Nanobody variants against a toxin-antitoxin translational repressor

The target is the cytotoxic translational repressor of a toxin-antitoxin stability system from Actinomycetota.

Target sequence: MTWELTFLPEARDDLRALDGSQRLRVMKALAKVQTNPLPASEGGYGKPLGNKRMSQLSGLMKVKLKKDGIRIVYKVERVEHAMRVVVIGLRCDDEVYREALKRRESHGL

Starting nanobody, numbered sequentially along the chain: QLQLVESGGGLVQAGGSMRLSCAASRNIGDYSFGWHRQAPGKQRELVAKIYGGGIYYADSVKGRFTISRDNTKNTVYLQMNSLKVEDTAVYYCAARMLGFDERYWGQGTQVTVSS

The predicted pose of the binder on its target:
């Protein structure tokens, strides 16, 4: 049973900024993760972010498109049965995660 | 602005059936819809939703409730069968444009299941 896929306004802008082939690959990856976006420890595709050094990322999940250098950060909304995309960014980890924290704060996530 | 109006609530005996309707003020093709409920003293919870090609039911209602939509009537329905006292709540229709986070809510309709 698939979860509803939603995007923050800024994440929709991120998607729009990709070229057509990158956008297609992102949407294919999201369609796969959408079937079970829960953390891997719960049987899903989600890879949790956050650790002792970056506890601020706790509750967010990532998807890597290794060939493209694209990272997708999302949040699982369990009560809403939804997968909310927070950031879609190119390879630089620090930039993607920093942007995710910024957007998390501005949207009260 | 999308406006939602729920109807069909009322009093029903346990084991009975009831159908709720959610009439939308415009074409619903680009929207996902959900039914939520809030029982006295509890937080609002998602009951069922219909979005793109997907349907979701909460475990507590699976097999008893059915969500459906009629795009020609701009209406979403919740068919509730085998009702239990625990299903007593105010039921709210909610909608959001596909891919968007922002939700529109109806005013709610009371469902009371008596034993």
């Amino acid at each position: 049973m698939t979860w509803e896929l939603t995007f923050l306004p800024e994440a929709r802008d991120d998607l729009r900024a990709l070229d057509g082939s990158q956008r297609l690959r992102v949407m294919k990856a999201l369609a796969k993760v959408q079937t079970n976006p829960l953390p891997a420890s719960e049987g899903g595709y989600g890879k949790p972010l956050g650790n002792k050094r970056m506890s601020q990322l706790s509750g967010l999940m990532k998807v890597k498109l290794k060939k493209d250098g694209i990272r997708i950060v999302y949040k699982v909304e369990r009560v809403e049965h939804a997968m909310r995309v927070v950031v879609i960014g190119l390879r630089c980890d620090d930039e993607v995660y920093r942007e995710a924290l910024k957007r998390r704060e501005s949207h009260g996530l | 602005q999308l406006q939602l109006v729920e109807s069909g609530g009322g009093l029903v005996q346990a084991g009975g059936s009831m159908r709720l309707s959610c009439a939308a003020s415009r074409n619903i093709g680009d929207y996902s819809f959900g039914w939520h409920r809030q029982a006295p003293g509890k937080q609002r919870e998602l009951v069922a939703k219909i979005y793109g090609g997907g349907i979701y039911y909460a475990d507590s209602v699976k097999g008893r409730f059915t969500i459906s939509r009629d795009n020609t009537k701009n209406t979403v329905y919740l068919q509730m069968n085998s009702l239990k006292v625990e299903d007593t709540a105010v039921y709210y229709c909610a909608a959001r444009m596909l891919g968007f986070d922002e939700r529109y809510w109806g005013q709610g309709t009371q469902v009371t299941v008596s034993s």

Every structure and outcome here is a computed prediction, not an experimental measurement.

Variant 1 makes the substitution Tyr51Trp in the binder's CDR2. Tyr51 lies against target Thr2, Trp3 and Glu4 and hydrogen-bonds to the Thr2 backbone. My read on Tyr51Trp is a predicted loss in affinity. The variant cannot be placed on the target with confidence, so I can only guess that the larger indole fits poorly where a single ring sat. The starting design remains the running best.

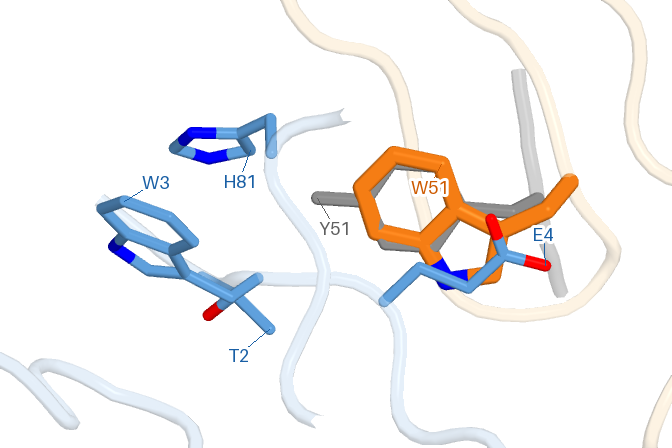
Tyr51Trp beside target Thr2, Trp3, Glu4 and His81, with the old side chain in gray, the new one in orange and target residues in blue. Throughout, dashed lines are the polar contacts of just the one model drawn; the text goes by what most predictions agree on, which may be fewer bonds.

Variant 2 combines Tyr51Phe and Tyr56Asp in CDR2. Tyr51 covers the target's N-terminal residues, while Tyr56 rests against target His81. Against the running best, predicted binding is far weaker, and the pair is dropped. No reliable complex emerges. Phe keeps the ring at 51, whereas Asp replaces a broad packing surface with a short, charged group. That makes Asp the more drastic change, though the two effects are not separated here.

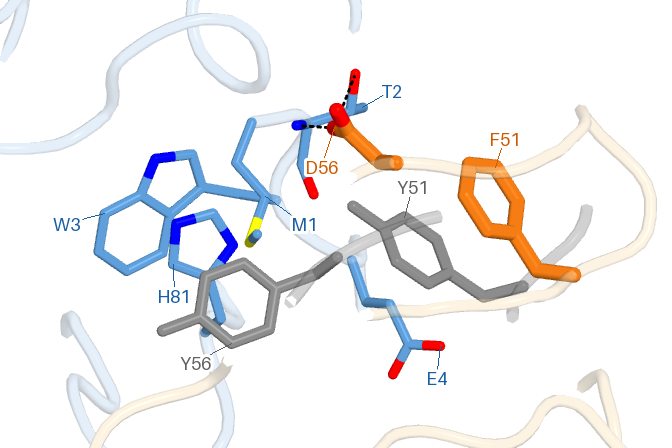
Tyr51Phe and Tyr56Asp, with target Met1 through Glu4 and His81.

Variant 3 changes CDR3 with Arg96Phe and Gly99Trp. Arg96 forms a salt bridge with target Glu4, touches Thr6 and sits near the like charge of Arg84. Gly99 makes a backbone-to-backbone hydrogen bond with target Phe7, a strand residue. Carrying both substitutions, the nanobody is predicted to be a far weaker binder than the running best. Its position on the target is uncertain. Losing a charge pair and crowding a close backbone contact are both plausible causes.

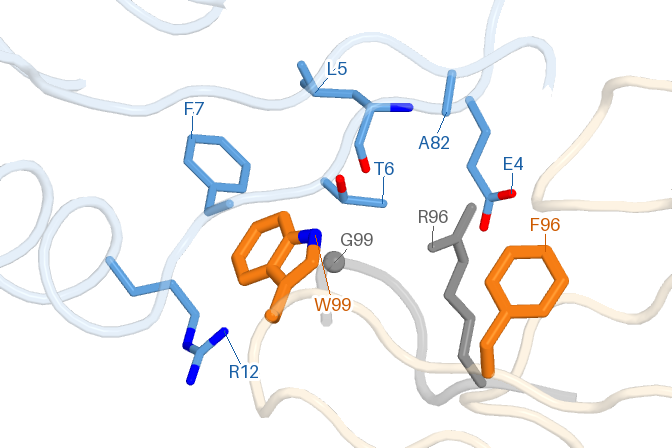
Arg96Phe and Gly99Trp laid onto the earlier design's pose, near target Glu4, Thr6, Phe7 and Arg12.

Variant 4 is Phe100His, at a CDR3 position whose ring leans on Arg12 in a target helix. On a quick pass, Phe100His seems to help predicted binding. His100 keeps the contact with Arg12, and binder Arg96 is no longer close to target Arg84. A smaller ring that can accept a hydrogen bond may suit an arginine neighbor, and reduced charge repulsion may also contribute. This variant becomes the running best.

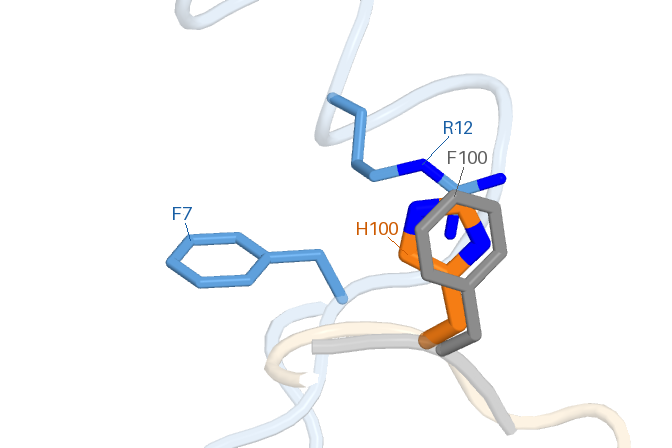
Phe100His next to target Phe7 and Arg12.

Variant 5 tries Gly99Tyr alone, at the glycine whose backbone pairs with target Phe7. I read this as a large loss in predicted affinity. There is no dependable bound structure to inspect. Backbone pairing brings two chains close together, so there may be little room for a side chain, or the loop may need a conformation that glycine adopts most easily.

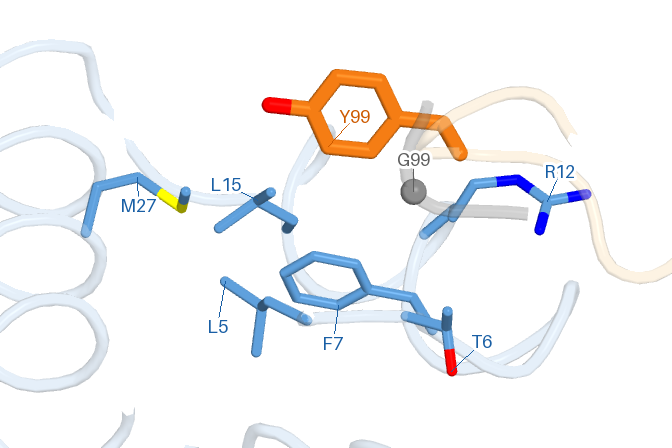
Gly99Tyr superimposed on the earlier design's pose, among target Leu5, Thr6, Phe7, Arg12, Leu15 and Met27.

Variant 6 is Tyr51Gln, replacing the ring that spans target Thr2, Trp3 and Glu4. In modelled binding, the advantage goes to the running best by a wide margin. Gln51 touches only Glu4, and the hydrogen bond to the Thr2 backbone is gone. Nearby, binder Lys49 trades its packing against target His81 for packing against Glu4. A flexible polar chain apparently cannot cover this stretch as a flat ring does.

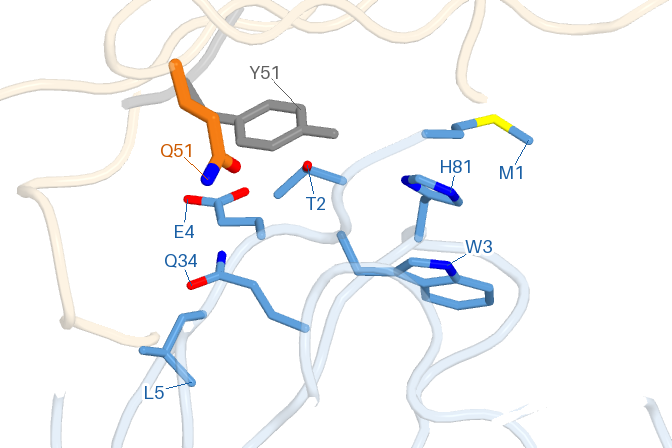
Tyr51Gln with target Met1 through Leu5, Gln34 and His81.

Variant 7 pairs His100Gly with Asp101Ser. His100 contacts target Arg12, while Asp101 hydrogen-bonds to target Thr6 and lies against Arg84 in a salt bridge. With these substitutions, the nanobody is expected to bind far more weakly than the running best. The prediction settles on no clear binding mode. Each of the two target arginines would lose a partner, which could explain the drop without showing which loss matters more.

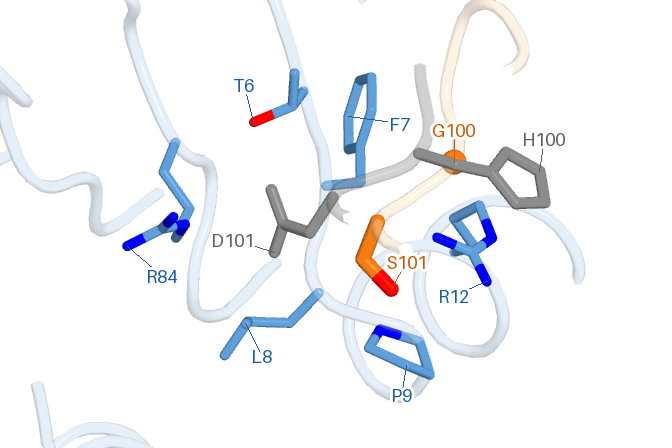
His100Gly and Asp101Ser placed on the earlier design's pose, with target Thr6 through Pro9, Arg12 and Arg84.

Variant 8 puts His100Tyr and Asp101Pro at the same two positions, which face target Arg12, Thr6 and Arg84. At first look, the pair seems to hurt computed binding badly. The bound arrangement is again unresolved. Proline removes the negative charge opposite Arg84 and constrains the loop backbone, so it is a reasonable suspect, but the tyrosine may add a cost of its own.

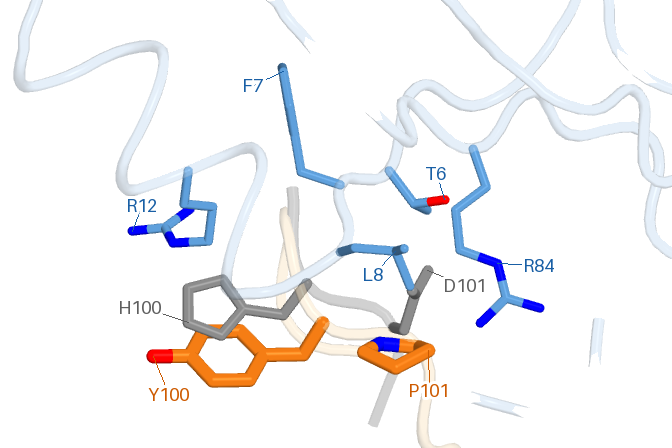
His100Tyr and Asp101Pro near target Thr6, Phe7, Leu8, Arg12 and Arg84.

Variant 9 combines Tyr51Phe with Arg103Phe. Tyr51 has its ring against target Thr2, Trp3 and Glu4 and a hydrogen bond to the Thr2 backbone. Arg103, in CDR3, forms a salt bridge with target Glu80. My read on the pair is a predicted gain in affinity, and both substitutions join His100 in the running best. Phe51 loses the hydrogen bond but keeps the packing, Phe103 lies against Glu80, and binder Arg96 is back near target Arg84. Both lost polar interactions thus appear dispensable, perhaps because they scarcely repaid the cost of shedding water. Neither substitution can take the credit alone, although tolerance of Phe51 here points toward Tyr56Asp as the problem in variant 2.

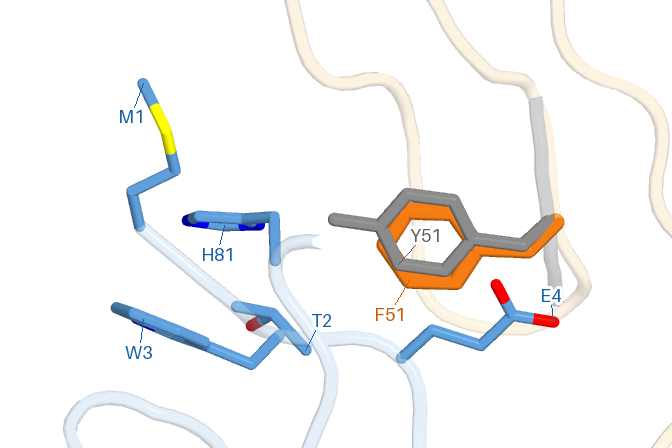
Tyr51Phe alongside target Met1 through Glu4 and His81.

Variant 10 is Gly99Arg, at the backbone contact with target Phe7. Set against the running best, it is at a large disadvantage in predicted binding. The backbone hydrogen bond disappears, and Arg99 only grazes target Arg12, a like charge. Binder Arg96 leaves target Thr6 and a salt bridge with Glu80, gaining one with Glu77, while binder Lys49 loses its packing against His81. Such scattered changes suggest that a side chain at 99 shifts the whole binder.

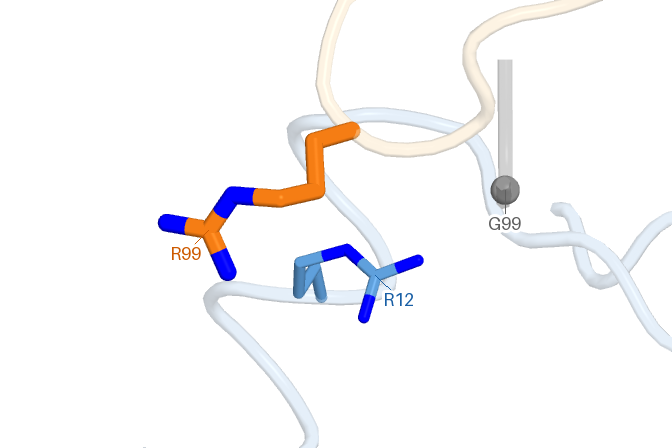
Gly99Arg near target Arg12, with the old binder laid onto the new pose.

Variant 11 introduces Lys49Asn and Phe51Lys in CDR2. Lys49 links two target segments, forming a salt bridge with Glu4, hydrogen-bonding to the backbones of Glu80 and His81, and resting on His81. Phe51 covers target Thr2 through Glu4. Carrying this pair, the design is predicted to bind much less tightly than the running best. No trustworthy placement results. Asn is neutral and probably too short for the linking role, and a lysine at 51 does not seem to compensate while also costing the ring.

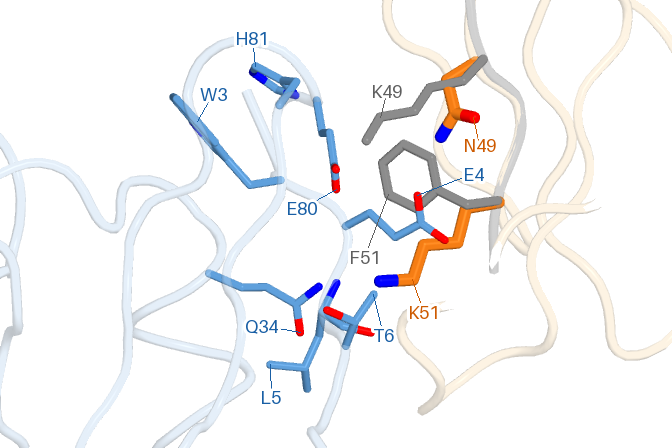
Lys49Asn and Phe51Lys overlaid on the earlier design's pose, with target Trp3 through Thr6, Glu80 and His81.

Variant 12 is Gly99Pro, again at the backbone partner of target Phe7. A quick assessment is that it hurts modelled binding severely. The hydrogen bond is lost, and binder Pro99 just brushes target Pro9. Binder Arg96 swaps its salt bridge with Glu4 for one with Glu77, Phe51 leaves Thr2, Lys49 packs against Glu4 instead of His81, and Leu98 meets target Thr6. Proline has no backbone NH and little conformational freedom, so it probably cannot reproduce the glycine's pairing with the strand.

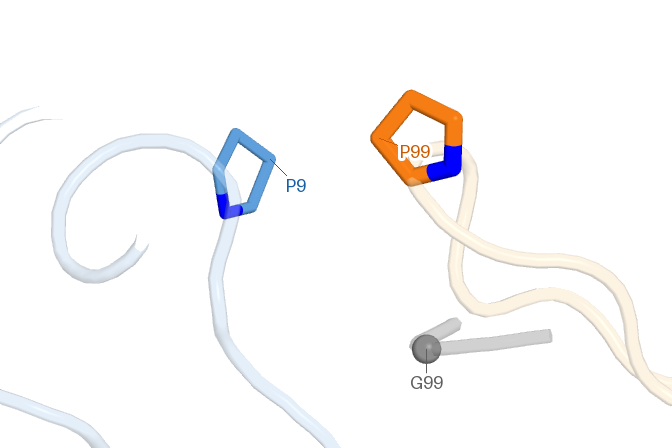
Gly99Pro by target Pro9, with the old binder superimposed on the new pose.

Variant 13 tests His100Tyr alone. In the current model of the running best, His100 both touches target Arg12 and hydrogen-bonds to it. I read His100Tyr as a loss in computed affinity, so histidine stays. Tyr100 still lies against Arg12 but lacks the hydrogen bond. With both Phe and Tyr ranking below His, the compact polar ring seems the better partner, though its hydrogen bond does not appear in every model.

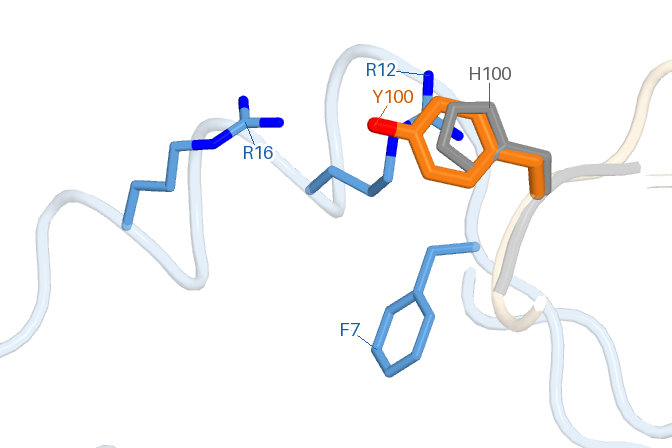
His100Tyr with target Phe7, Arg12 and Arg16.

Variant 14 combines Phe33Met in CDR1 with Gly54Asn in CDR2. Neither original residue has a consistent contact with the target. Versus the running best, the predicted binding advantage goes to the variant, and both substitutions are carried forward. Asn54 now reaches target Thr2, while Met33 still makes no lasting contact. The added surface beside Phe51 may help, but Met33 could also act indirectly through the nanobody's own packing, and nothing here separates the two.

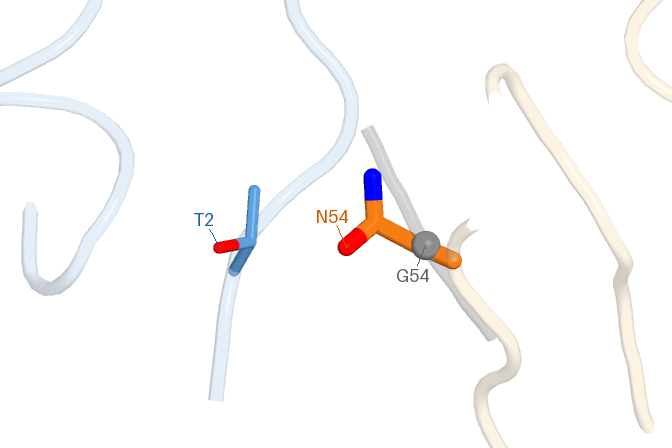
Gly54Asn beside target Thr2.

Variant 15 carries Ser32Ala and Arg96Ser. Ser32, in CDR1, hydrogen-bonds to target Glu4. Arg96 forms salt bridges with target Glu4 and Glu80, touches Thr6 and sits near Arg84. With both changed, the nanobody is expected to be a far weaker binder than the running best. Ala32 hardly reaches Glu4, and Ser96 has no stable contact. Stripping partners from the glutamates likely costs much more than is saved by removing the repulsion with Arg84.

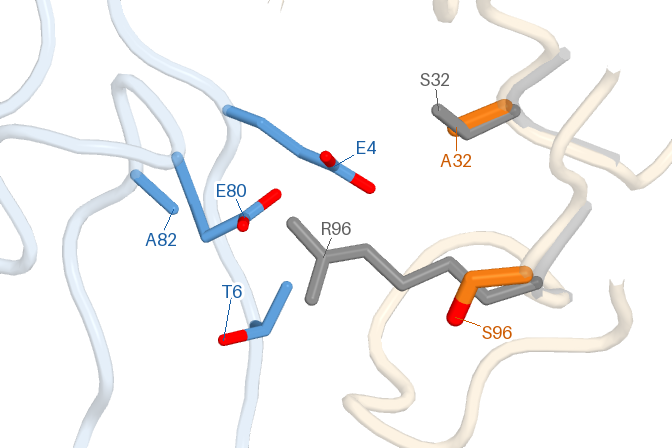
Ser32Ala and Arg96Ser with target Glu4, Thr6, Glu80 and Ala82.

Variant 16 pairs Lys49Arg with Gly99Ser. Lys49 connects target Glu4 to the backbone of Glu80 and His81, and Gly99 pairs with target Phe7. On a quick pass, the combination seems very harmful to predicted binding, and it is not kept. The complex is too uncertain to assign contacts. Arginine retains the charge but may be too bulky for the lysine's site, and even serine may be too much at 99. Either or both could be responsible.

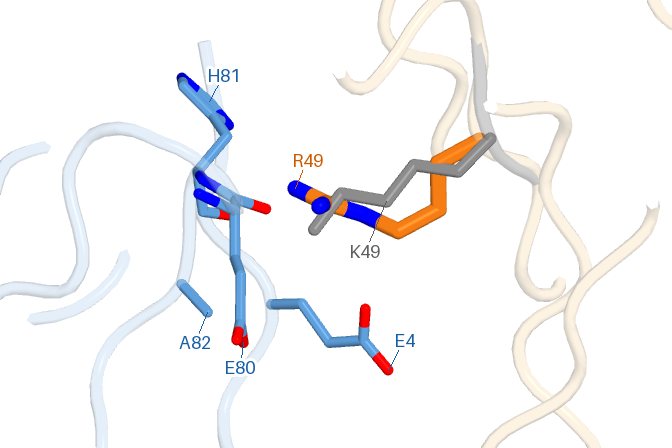
Lys49Arg laid onto the earlier design's pose, among target Glu4, Glu80, His81 and Ala82.

The best design overall is variant 14, which differs from the start by Phe33Met, Tyr51Phe, Gly54Asn, Phe100His and Arg103Phe. Its predicted binding is far better than that of the start, and its interface is modelled with confidence.

Final sequence: QLQLVESGGGLVQAGGSMRLSCAASRNIGDYSMGWHRQAPGKQRELVAKIFGGNIYYADSVKGRFTISRDNTKNTVYLQMNSLKVEDTAVYYCAARMLGHDEFYWGQGTQVTVSS

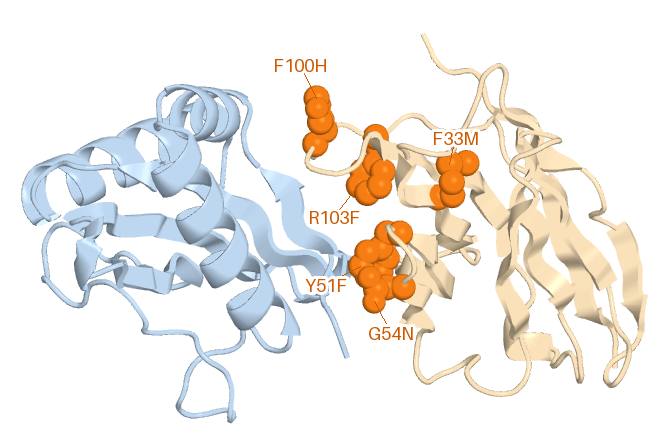
The whole final complex, with the target in pale blue, the binder in pale orange and side chains that differ from the start as orange spheres.

The predictions favor a binder that lies close along the target strand from Glu4 to Phe7 and matches the charges around it. Target Glu4 takes a hydrogen bond from binder Ser32 and salt bridges from Lys49 and Arg96, and those two basic residues also reach the segment around target Glu80. Binder Asp101 supplies the negative charge opposite target Arg84. Glycine at 99, paired with the Phe7 backbone, is the clearest preference, since Tyr, Arg and Pro each cause a large predicted loss alone.

Around this polar center, the predictions favor rings on the binder: Phe or Tyr at 51 over target Thr2 to Glu4, Tyr56 against His81, and His100 against Arg12. Phe103 joins framework Leu46 against target Glu80, and Asn54 extends the contact at Thr2, though Phe103 and Asn54 each arrive with another substitution. The predictions argue against a side chain at 99, an oversized ring or flexible polar chain at 51, and larger rings at 100. They also disfavor removing the partners of target Glu4, His81 and Arg84, with the caution that this evidence comes from paired substitutions.